Mutating a minibinder against a Ferrovibrio YciI family protein

The surface this binder covers is made of a helix, parts of several strands and the neighboring loops, and it mixes hydrophobic side chains with polar and charged ones. It belongs to a YciI family protein from Ferrovibrio, and the sequence used may be one domain of it. The binder is a helical protein of 81 residues. All structures and effects on binding here are computed, and none has been tested by experiment.

Target sequence: MPKPRPVYWIDYQRGPAWPAGQAAPKQALHDHQVYLQRLMENGQLLMAGLFRDAAGGGIAVLDSSDETAARRMMEDDPAVQSGLLQATLRPWQMVFNPAGGTSPFAEDAAS

Starting binder: SPARDELFELFMELSELSRQLAAFLARNPGDEHARRIARQLRDTKTGVYGILFAGSPESAVEAQIPVAREKIREVRRVLRR

Here is the predicted structure of the unmutated complex.
């Protein structure tokens, strides 16, 4: 099996260019969504979504060869470049992954 | 919140209808009414996404629900033509 490597967890929040007390400009938000769609179509976005609670915000998980490439993908997002969203990136290791067959404590749960 | 849960469900419906309307337009490329509705659907979908992403107050969520429902009905009428 290939060596496990991290994926890259991105936390998105409203950025300083988001109008105070106002909805985001629709074209700018759409450009962000198109950017994420393109990453997904290129196999570079594994999942993304919105928090369902009132705190808001979203996450994306990138599959990238290394952290520098993943950070470039995050920074190339037009919403990050404009400051509409702010984003932070953390390398993240999937430890439990039923879709990928990772079951790190199977022996311990089988007793 | 029930209103926020409903708006998320409506967002998912708007997203599915966007796919269906794009397929409809591929089969009917000269349908200018459908093309106008597709642009409006995109605008509504993006607006709903923005309300949800921002963690907007309950009143803003509640106000958006009938807007999303009306667009869904309008798109469904186009798809049945």
């Amino acid at each position: 099996m290939p060596k496990p490597r991290p994926v890259y967890w991105i936390d998105y929040q409203r950025g300083p260019a988001w109008p105070a007390g106002q909805a985001a400009p629709k074209q700018a938000l759409h450009d962000h969504q198109v950017y994420l769609q393109r990453l997904m179509e290129n196999g570079q976005l594994l999942m993304a979504g919105l928090f369902r609670d009132a705190a808001g915000g979203g996450i994306a998980v990138l599959d990238s060869s290394d952290e520098t490439a993943a950070r470039r993908m995050m920074e190339d997002d037009p919403a990050v470049q404009s400051g509409l969203l702010q984003a932070t990136l953390r390398p993240w290791q999937m430890v439990f992954n039923p879709a990928g067959g990772t079951s790190p404590f199977a022996e311990d749960a089988a007793s | 919140s029930p209103a926020r849960d409903e708006l998320f469900e409506l967002f998912m419906e708007l997203s599915e209808l966007s796919r269906q309307l794009a397929a409809f337009l591929a089969r009917n490329p000269g349908d200018e009414h459908a093309r106008r509705i597709a642009r409006q659907l995109r605008d509504t979908k993006t607006g709903v996404y923005g309300i949800l992403f921002a963690g907007s107050p309950e009143s803003a969520v509640e106000a958006q629900i009938p807007v999303a429902r009306e667009k869904i009905r309008e798109v469904r009428r186009v798809l049945r033509r």

At the start, the binder's first helix sets R4 against target A54, D5 in a salt bridge with target R52, and F8 against target L50 and R52. On its second helix, R42, T46 and Y49 follow the target from K26 to Q33, while F53 and A54 lie by target W18. Each step mutates the incumbent, the best design so far, and is compared with it. Mutations always refer to the binder.

The first step is F8W/T46Q/F53N. All told, this variant is predicted to bind far more weakly. Binder F53 had nestled among target Y12, Q13, R14, W18, L50, G57 and L85, and a small polar asparagine seems a poor substitute in that largely hydrophobic pocket. The variant cannot be placed reliably on the target, however, and the other mutations also alter interface residues, so the blame cannot be divided.

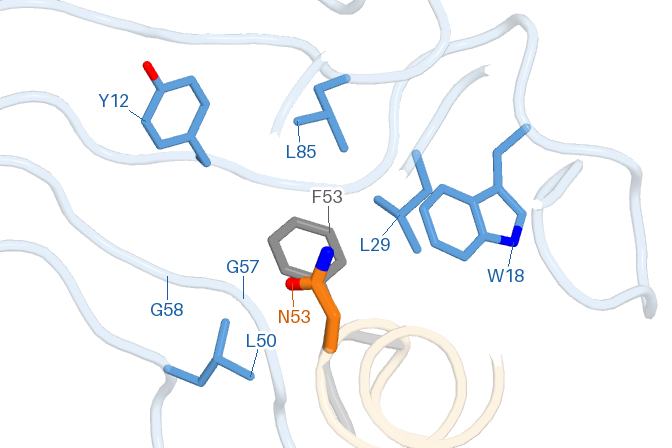
F53N laid onto the incumbent's pose, with the old side chain gray, the new one orange, and target residues including Y12, W18 and L85 blue. In every panel, a dashed line is a polar contact in that particular model; the text counts only contacts that most of the models share.

Should F8I/D43Y/G55L be adopted, the target is expected to be held far more weakly. No dependable binding geometry emerges. Isoleucine removes the ring that lay on target L50 and R52, while binder D43 and G55, which only grazed target K26 and the target's A54 to G56 loop respectively, become bulky. Lost packing and crowding are both plausible.

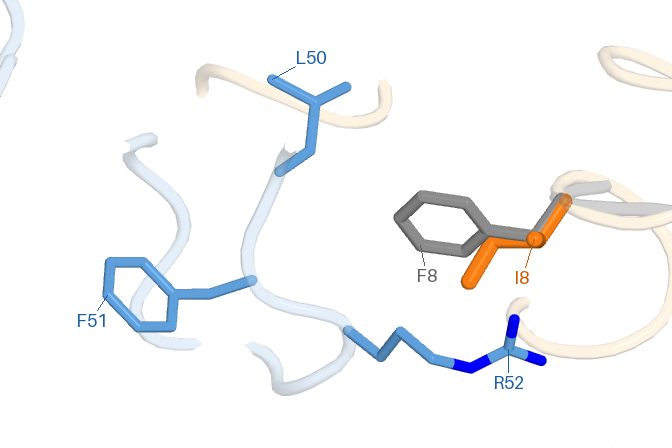
F8I laid onto the incumbent's pose, beside target L50, F51 and R52.

With F8G/D43Q/T46H, the binder is expected to bind less tightly. Glycine leaves no side chain to cover target L50 and R52, and histidine puts a ring where threonine fitted against target K26, L29 and H30. Either could hurt, though the variant's position is too uncertain to tell.

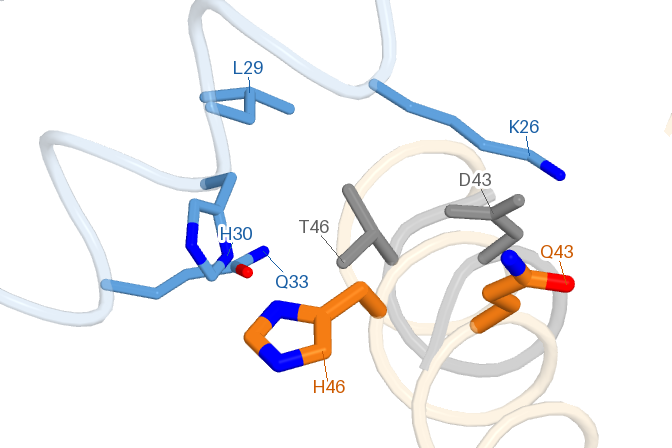
T46H and D43Q with target K26, L29, H30 and Q33.

Set against the incumbent, D5P/F8M/L52V is judged about equivalent in predicted binding, and is not kept. Proline still touches target R52 but cannot form the salt bridge. Methionine retains the contacts of binder F8 with target L50 and R52, and valine rests on L50, which leucine only brushed. Small gains and losses may cancel.

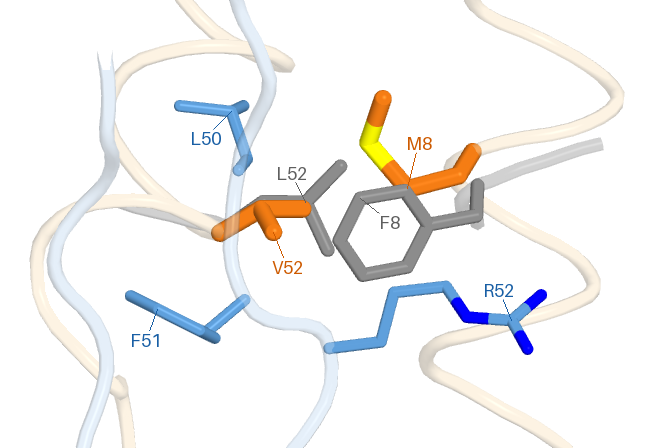
F8M and L52V beside target L50, F51 and R52.

Next comes R4M/Y49I/F53Q: probably a far worse binder, by the prediction. Binder R4 had touched target A54, Y49 had spanned target L29, Q33 and L50, and F53 had filled the pocket. The model finds no convincing arrangement for their replacements, perhaps because both aromatic rings leave the interface together.

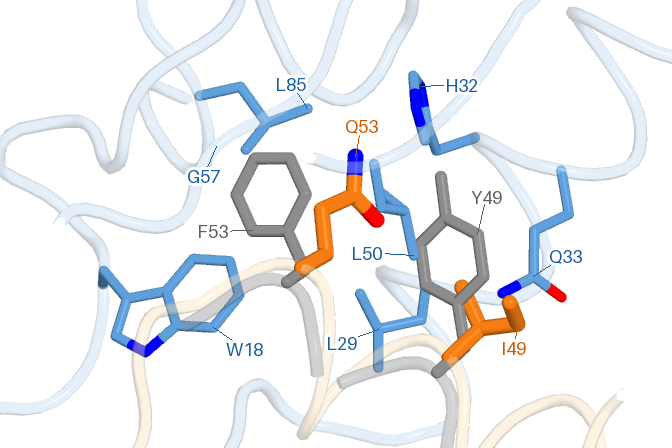
F53Q and Y49I among target W18, L29, Q33, L50 and L85.

If you make D5G/F8V/R42H, predicted binding goes down. Glycine gives up the salt bridge to target R52, valine offers target L50 less surface, and histidine replaces the arginine that lay on target H30. Glycine and valine also favor helices less than the residues they replace. With no trustworthy complex to inspect, these remain possible causes.

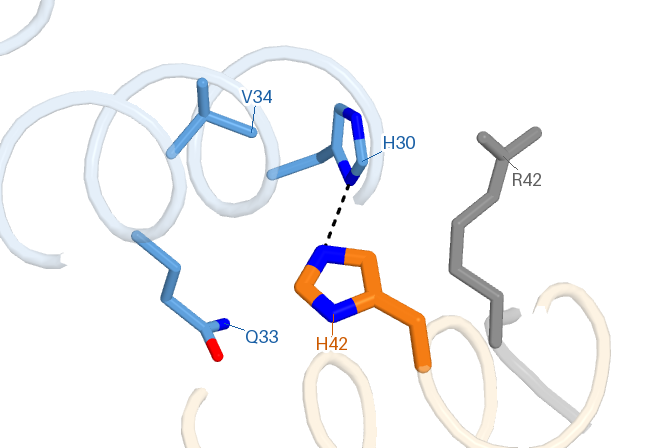
R42H near target H30, Q33 and V34.

All told, the T46S/Y49H/S56E variant binds more strongly in the model, and it becomes the incumbent. Serine drops threonine's packing on target L29 and H30 but stays on K26 and hydrogen bonds to its backbone. Histidine keeps tyrosine's contacts with target Q33 and L50 and adds a hydrogen bond to Q33. Binder E56 merely skims target Q22, while binder R4 gains hydrogen bonds to the backbone of target R52 and D53. Better polar pairing may explain the gain.

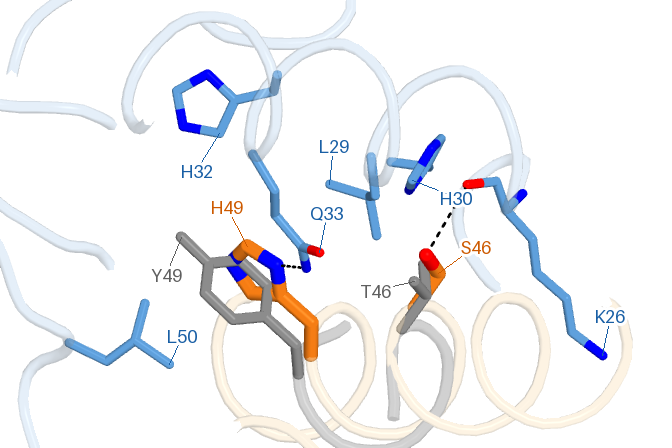
Y49H and T46S with target K26, L29, H30, Q33 and L50.

Should R42Y/H49F/G55K be adopted, the predicted hold on the target is far weaker. Phenylalanine cannot make histidine's hydrogen bond to target Q33, tyrosine brings a rigid ring beside target H30, and lysine adds bulk near target A54 and G56. The variant has no reliable placement to show which matters.

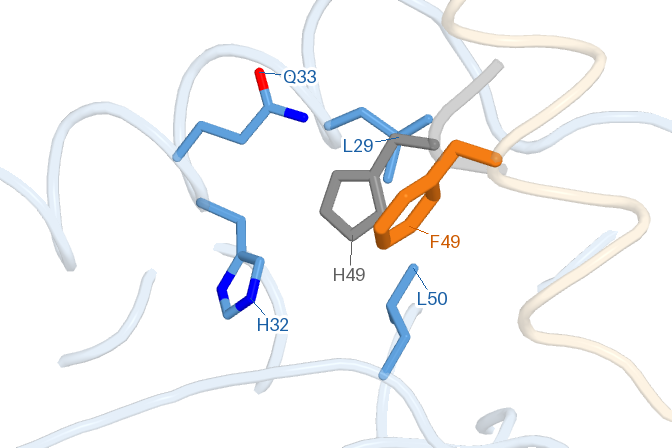
H49F beside target L29, H32, Q33 and L50.

With S15I/H33Y/R42I, the binder is expected to bind more tightly, and all three mutations are carried forward. Isoleucine 42 lies on target H30 as arginine did, while binder positions 15 and 33 make no lasting contact before or after. A branched, nonpolar side chain may suit the target's histidine ring, but the contacts do not explain the improvement.

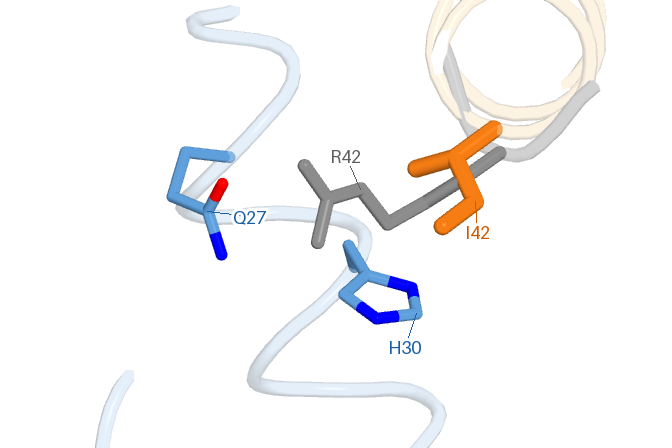
R42I next to target Q27 and H30.

Compared with this incumbent, S18Y/A38E/R73A is judged better in computed binding and takes its place. Tyrosine reaches from the first helix to target H30, where serine had no steady contact. Binder positions 38 and 73 stay off the interface, and binder R4 loses its hydrogen bonds to the target backbone. The added aromatic packing is a likely contributor, though it is not tested alone.

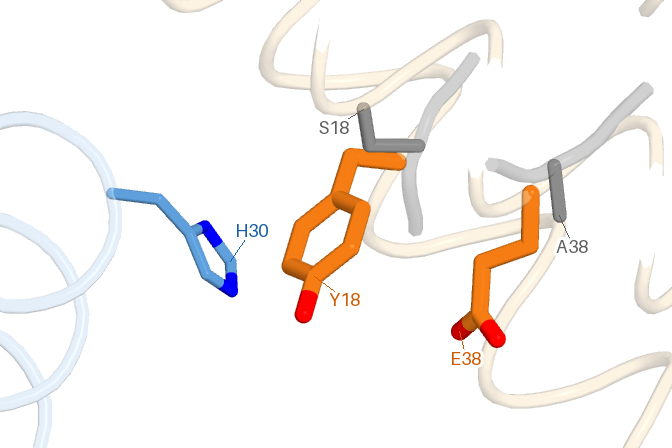
S18Y and A38E with target H30.

The prediction for K45Q/F53I/G55M reads: probably a far worse binder. Glutamine touches target Q33 but loses lysine's hydrogen bond to it. Isoleucine keeps the backbone hydrogen bond to target G57, yet no longer reaches target Y12, Q13 and R14. Methionine presses on target D53, A54 and G56, and the binder shifts, losing the salt bridge from its D43 to target K26. New contacts elsewhere apparently cannot offset these losses and a partly filled pocket.

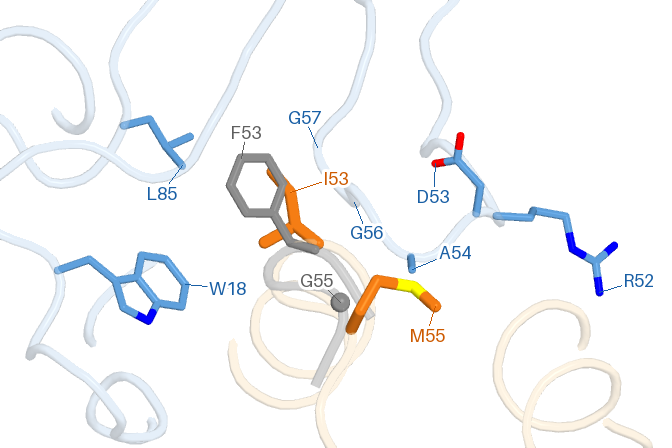
F53I and G55M among target W18, D53, A54, G56, G57 and L85.

If you make F11L/E58D/V61I, modeled binding goes down. Binder F11 had rested on target L50, which the smaller leucine scarcely reaches, and binder H49 loses contact with target L29. The other two positions, on the third helix, do not engage the target. Thinner hydrophobic packing is the simplest reading.

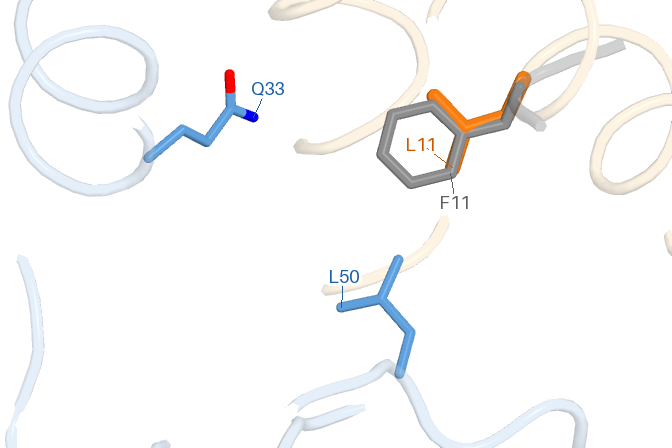
F11L near target Q33 and L50.

All told, M12P/E58D/K71V is predicted to bind more strongly, giving a new incumbent. None of these positions touches the target consistently, before or after. Elsewhere, binder I15 now meets target Q33 and binder K45 gains hydrogen bonds to target H30 and Q33, while binder S46 and H49 lose packing on target K26 and Q33 respectively. Proline usually disturbs a helix and might adjust how the first one sits, but any such effect is indirect and uncertain.

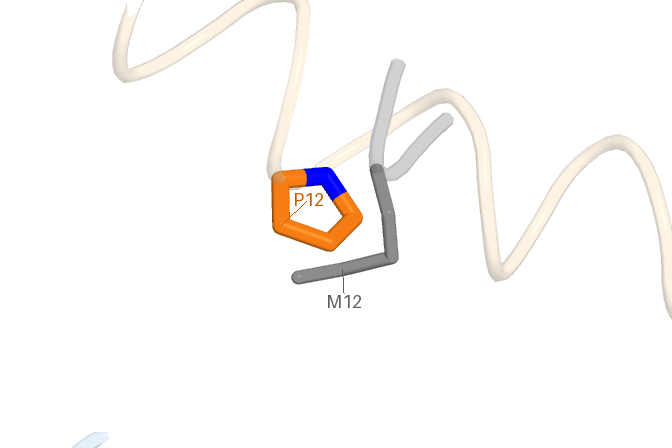
M12P, with no target residue close enough to draw.

Should D43Q/S46V/G50I be adopted, the target is expected to be held more weakly. Glutamine loses aspartate's contact with target K26 and its hydrogen bond to Q27. Valine lies against target K26, L29 and H30 but lacks serine's hydrogen bond to the L29 backbone. Isoleucine adds packing on target W18 and L29, which apparently does not make up for the lost polar contacts.

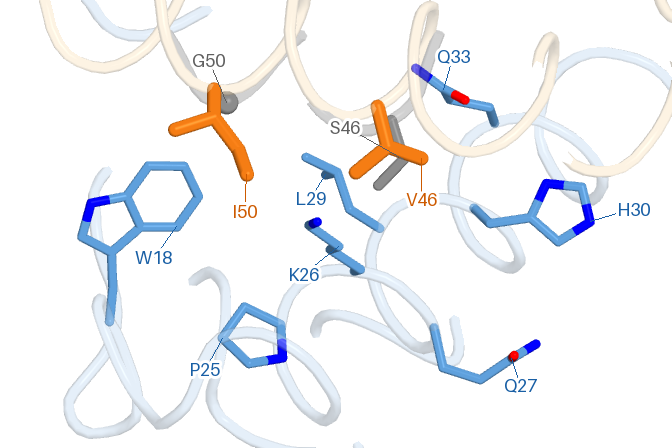
S46V and G50I among target W18, K26, Q27, L29 and H30.

With K45Y/H49Y/F53I, the binder is expected to bind far less tightly. Tyrosine 45 keeps a hydrogen bond to target Q33 but loses the one to H30, and tyrosine 49 bonds to target H32 instead of Q33. Binder S46 also loses its bond to the target backbone. Isoleucine again falls short of target Y12, Q13 and R14, which points to the pocket as a shared cause, although F53I is never tried alone.

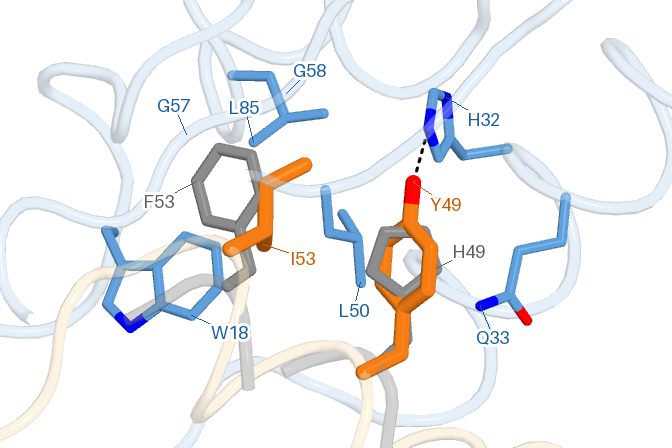
F53I and H49Y with target W18, H32, Q33, L50 and L85.

Weighed against the incumbent, F8Y/L52V/E56N is judged worse in predicted binding. Tyrosine gains a hydrogen bond to the backbone of target F51 and packs against F51 and R52, but leaves L50. Valine stays on target L50, and asparagine loses glutamate's faint contact with target A23. Since L52V also appeared in a neutral variant, where methionine 8 still covered L50, tyrosine's departure from that leucine is a reasonable suspect.

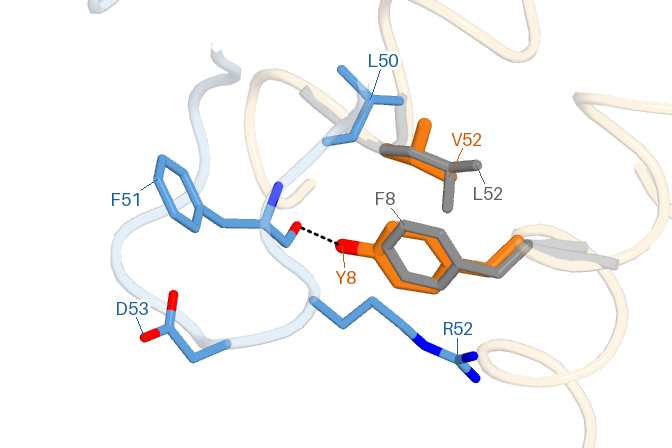
F8Y and L52V beside target L50, F51, R52 and D53.

For D43Y/K45L/F53H, the computed verdict is probably a far worse binder. Leucine cannot reproduce lysine's side-chain hydrogen bonds to target H30 and Q33, and tyrosine removes the negative charge beside target K26. Histidine offers the pocket a ring, but a smaller and more polar one. These are only chemical expectations, since the model settles on no credible complex.

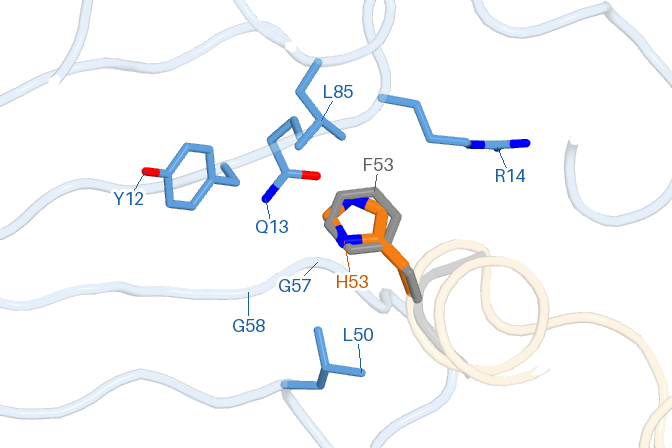
F53H among target Y12, Q13, R14, L50 and L85.

If you make S46Q/H49S/G50N, predicted binding drops steeply. Glutamine bonds to the backbone of target K26 and Q27 instead of L29. Serine 49 keeps the hydrogen bond to target Q33 but gives up histidine's packing on L29 and L50, while asparagine meets target A23. Binder K45 also loses some of its contact with target Q33. Hydrogen bonds seem insufficient here without the packing around them.

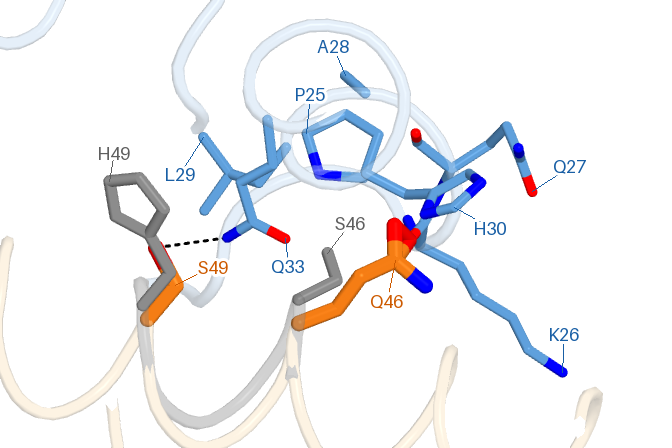
S46Q and H49S with target K26, Q27, L29, H30 and Q33.

All told, the F11Y/I15L/F53M variant binds more weakly in the model. Tyrosine stays on target L50 and hydrogen bonds to target Q33, but binder H49 loses its own bond to Q33, and leucine 15 only grazes that residue. Methionine retains most of the pocket contacts, including target Y12, while missing Q13 and R14. Its long nonpolar chain may explain why the loss is milder than in the other variants that replace F53.

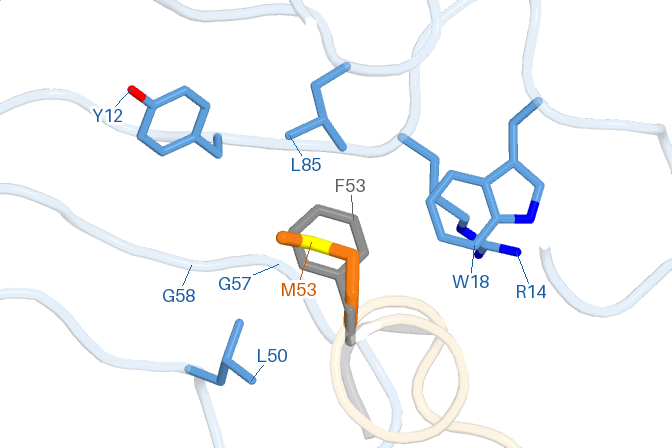
F53M among target Y12, R14, W18, L50 and L85.

The best design overall is the incumbent produced by M12P/E58D/K71V, which also carries T46S/Y49H/S56E, S15I/H33Y/R42I and S18Y/A38E/R73A. It is predicted to bind far better than the starting binder, and its interface is modeled with confidence.

Final binder: SPARDELFELFPELIELYRQLAAFLARNPGDEYARRIERQLIDTKSGVHGILFAGEPDSAVEAQIPVAREVIAEVRRVLRR

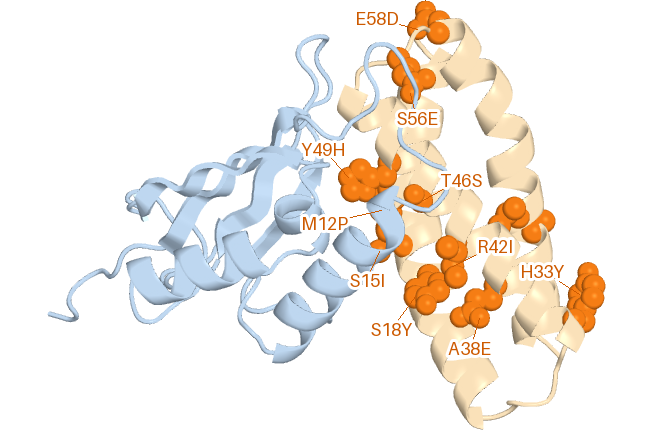
The whole final complex, with the target pale blue, the binder pale orange, and the side chains that differ from the start as orange spheres.

The predictions favor, above all, phenylalanine at binder position 53, filling the pocket around target Y12, W18, L50 and L85 while its backbone bonds to target G57. They also favor nonpolar cover for target L50 from binder F8, F11 and L52, with methionine at 8 and valine at 52 tolerated in one combination. Binder D5 pairs with target R52, though that salt bridge may be dispensable.

Along target K26 to Q33, the favored surface combines packing with hydrogen bonds. Binder Y18 and I42 lie on target H30, D43 bonds to target Q27, K45 to target H30 and Q33, and a small S46 to the target backbone, while H49 both bonds to target Q33 and covers target L29 and L50. Because mutations always come in groups, each preference is an inference. The predictions argue against shrinking F53 or making it polar, putting bulky residues at binder G50 or G55, and trading the second helix's hydrogen bonds for hydrophobic bulk alone.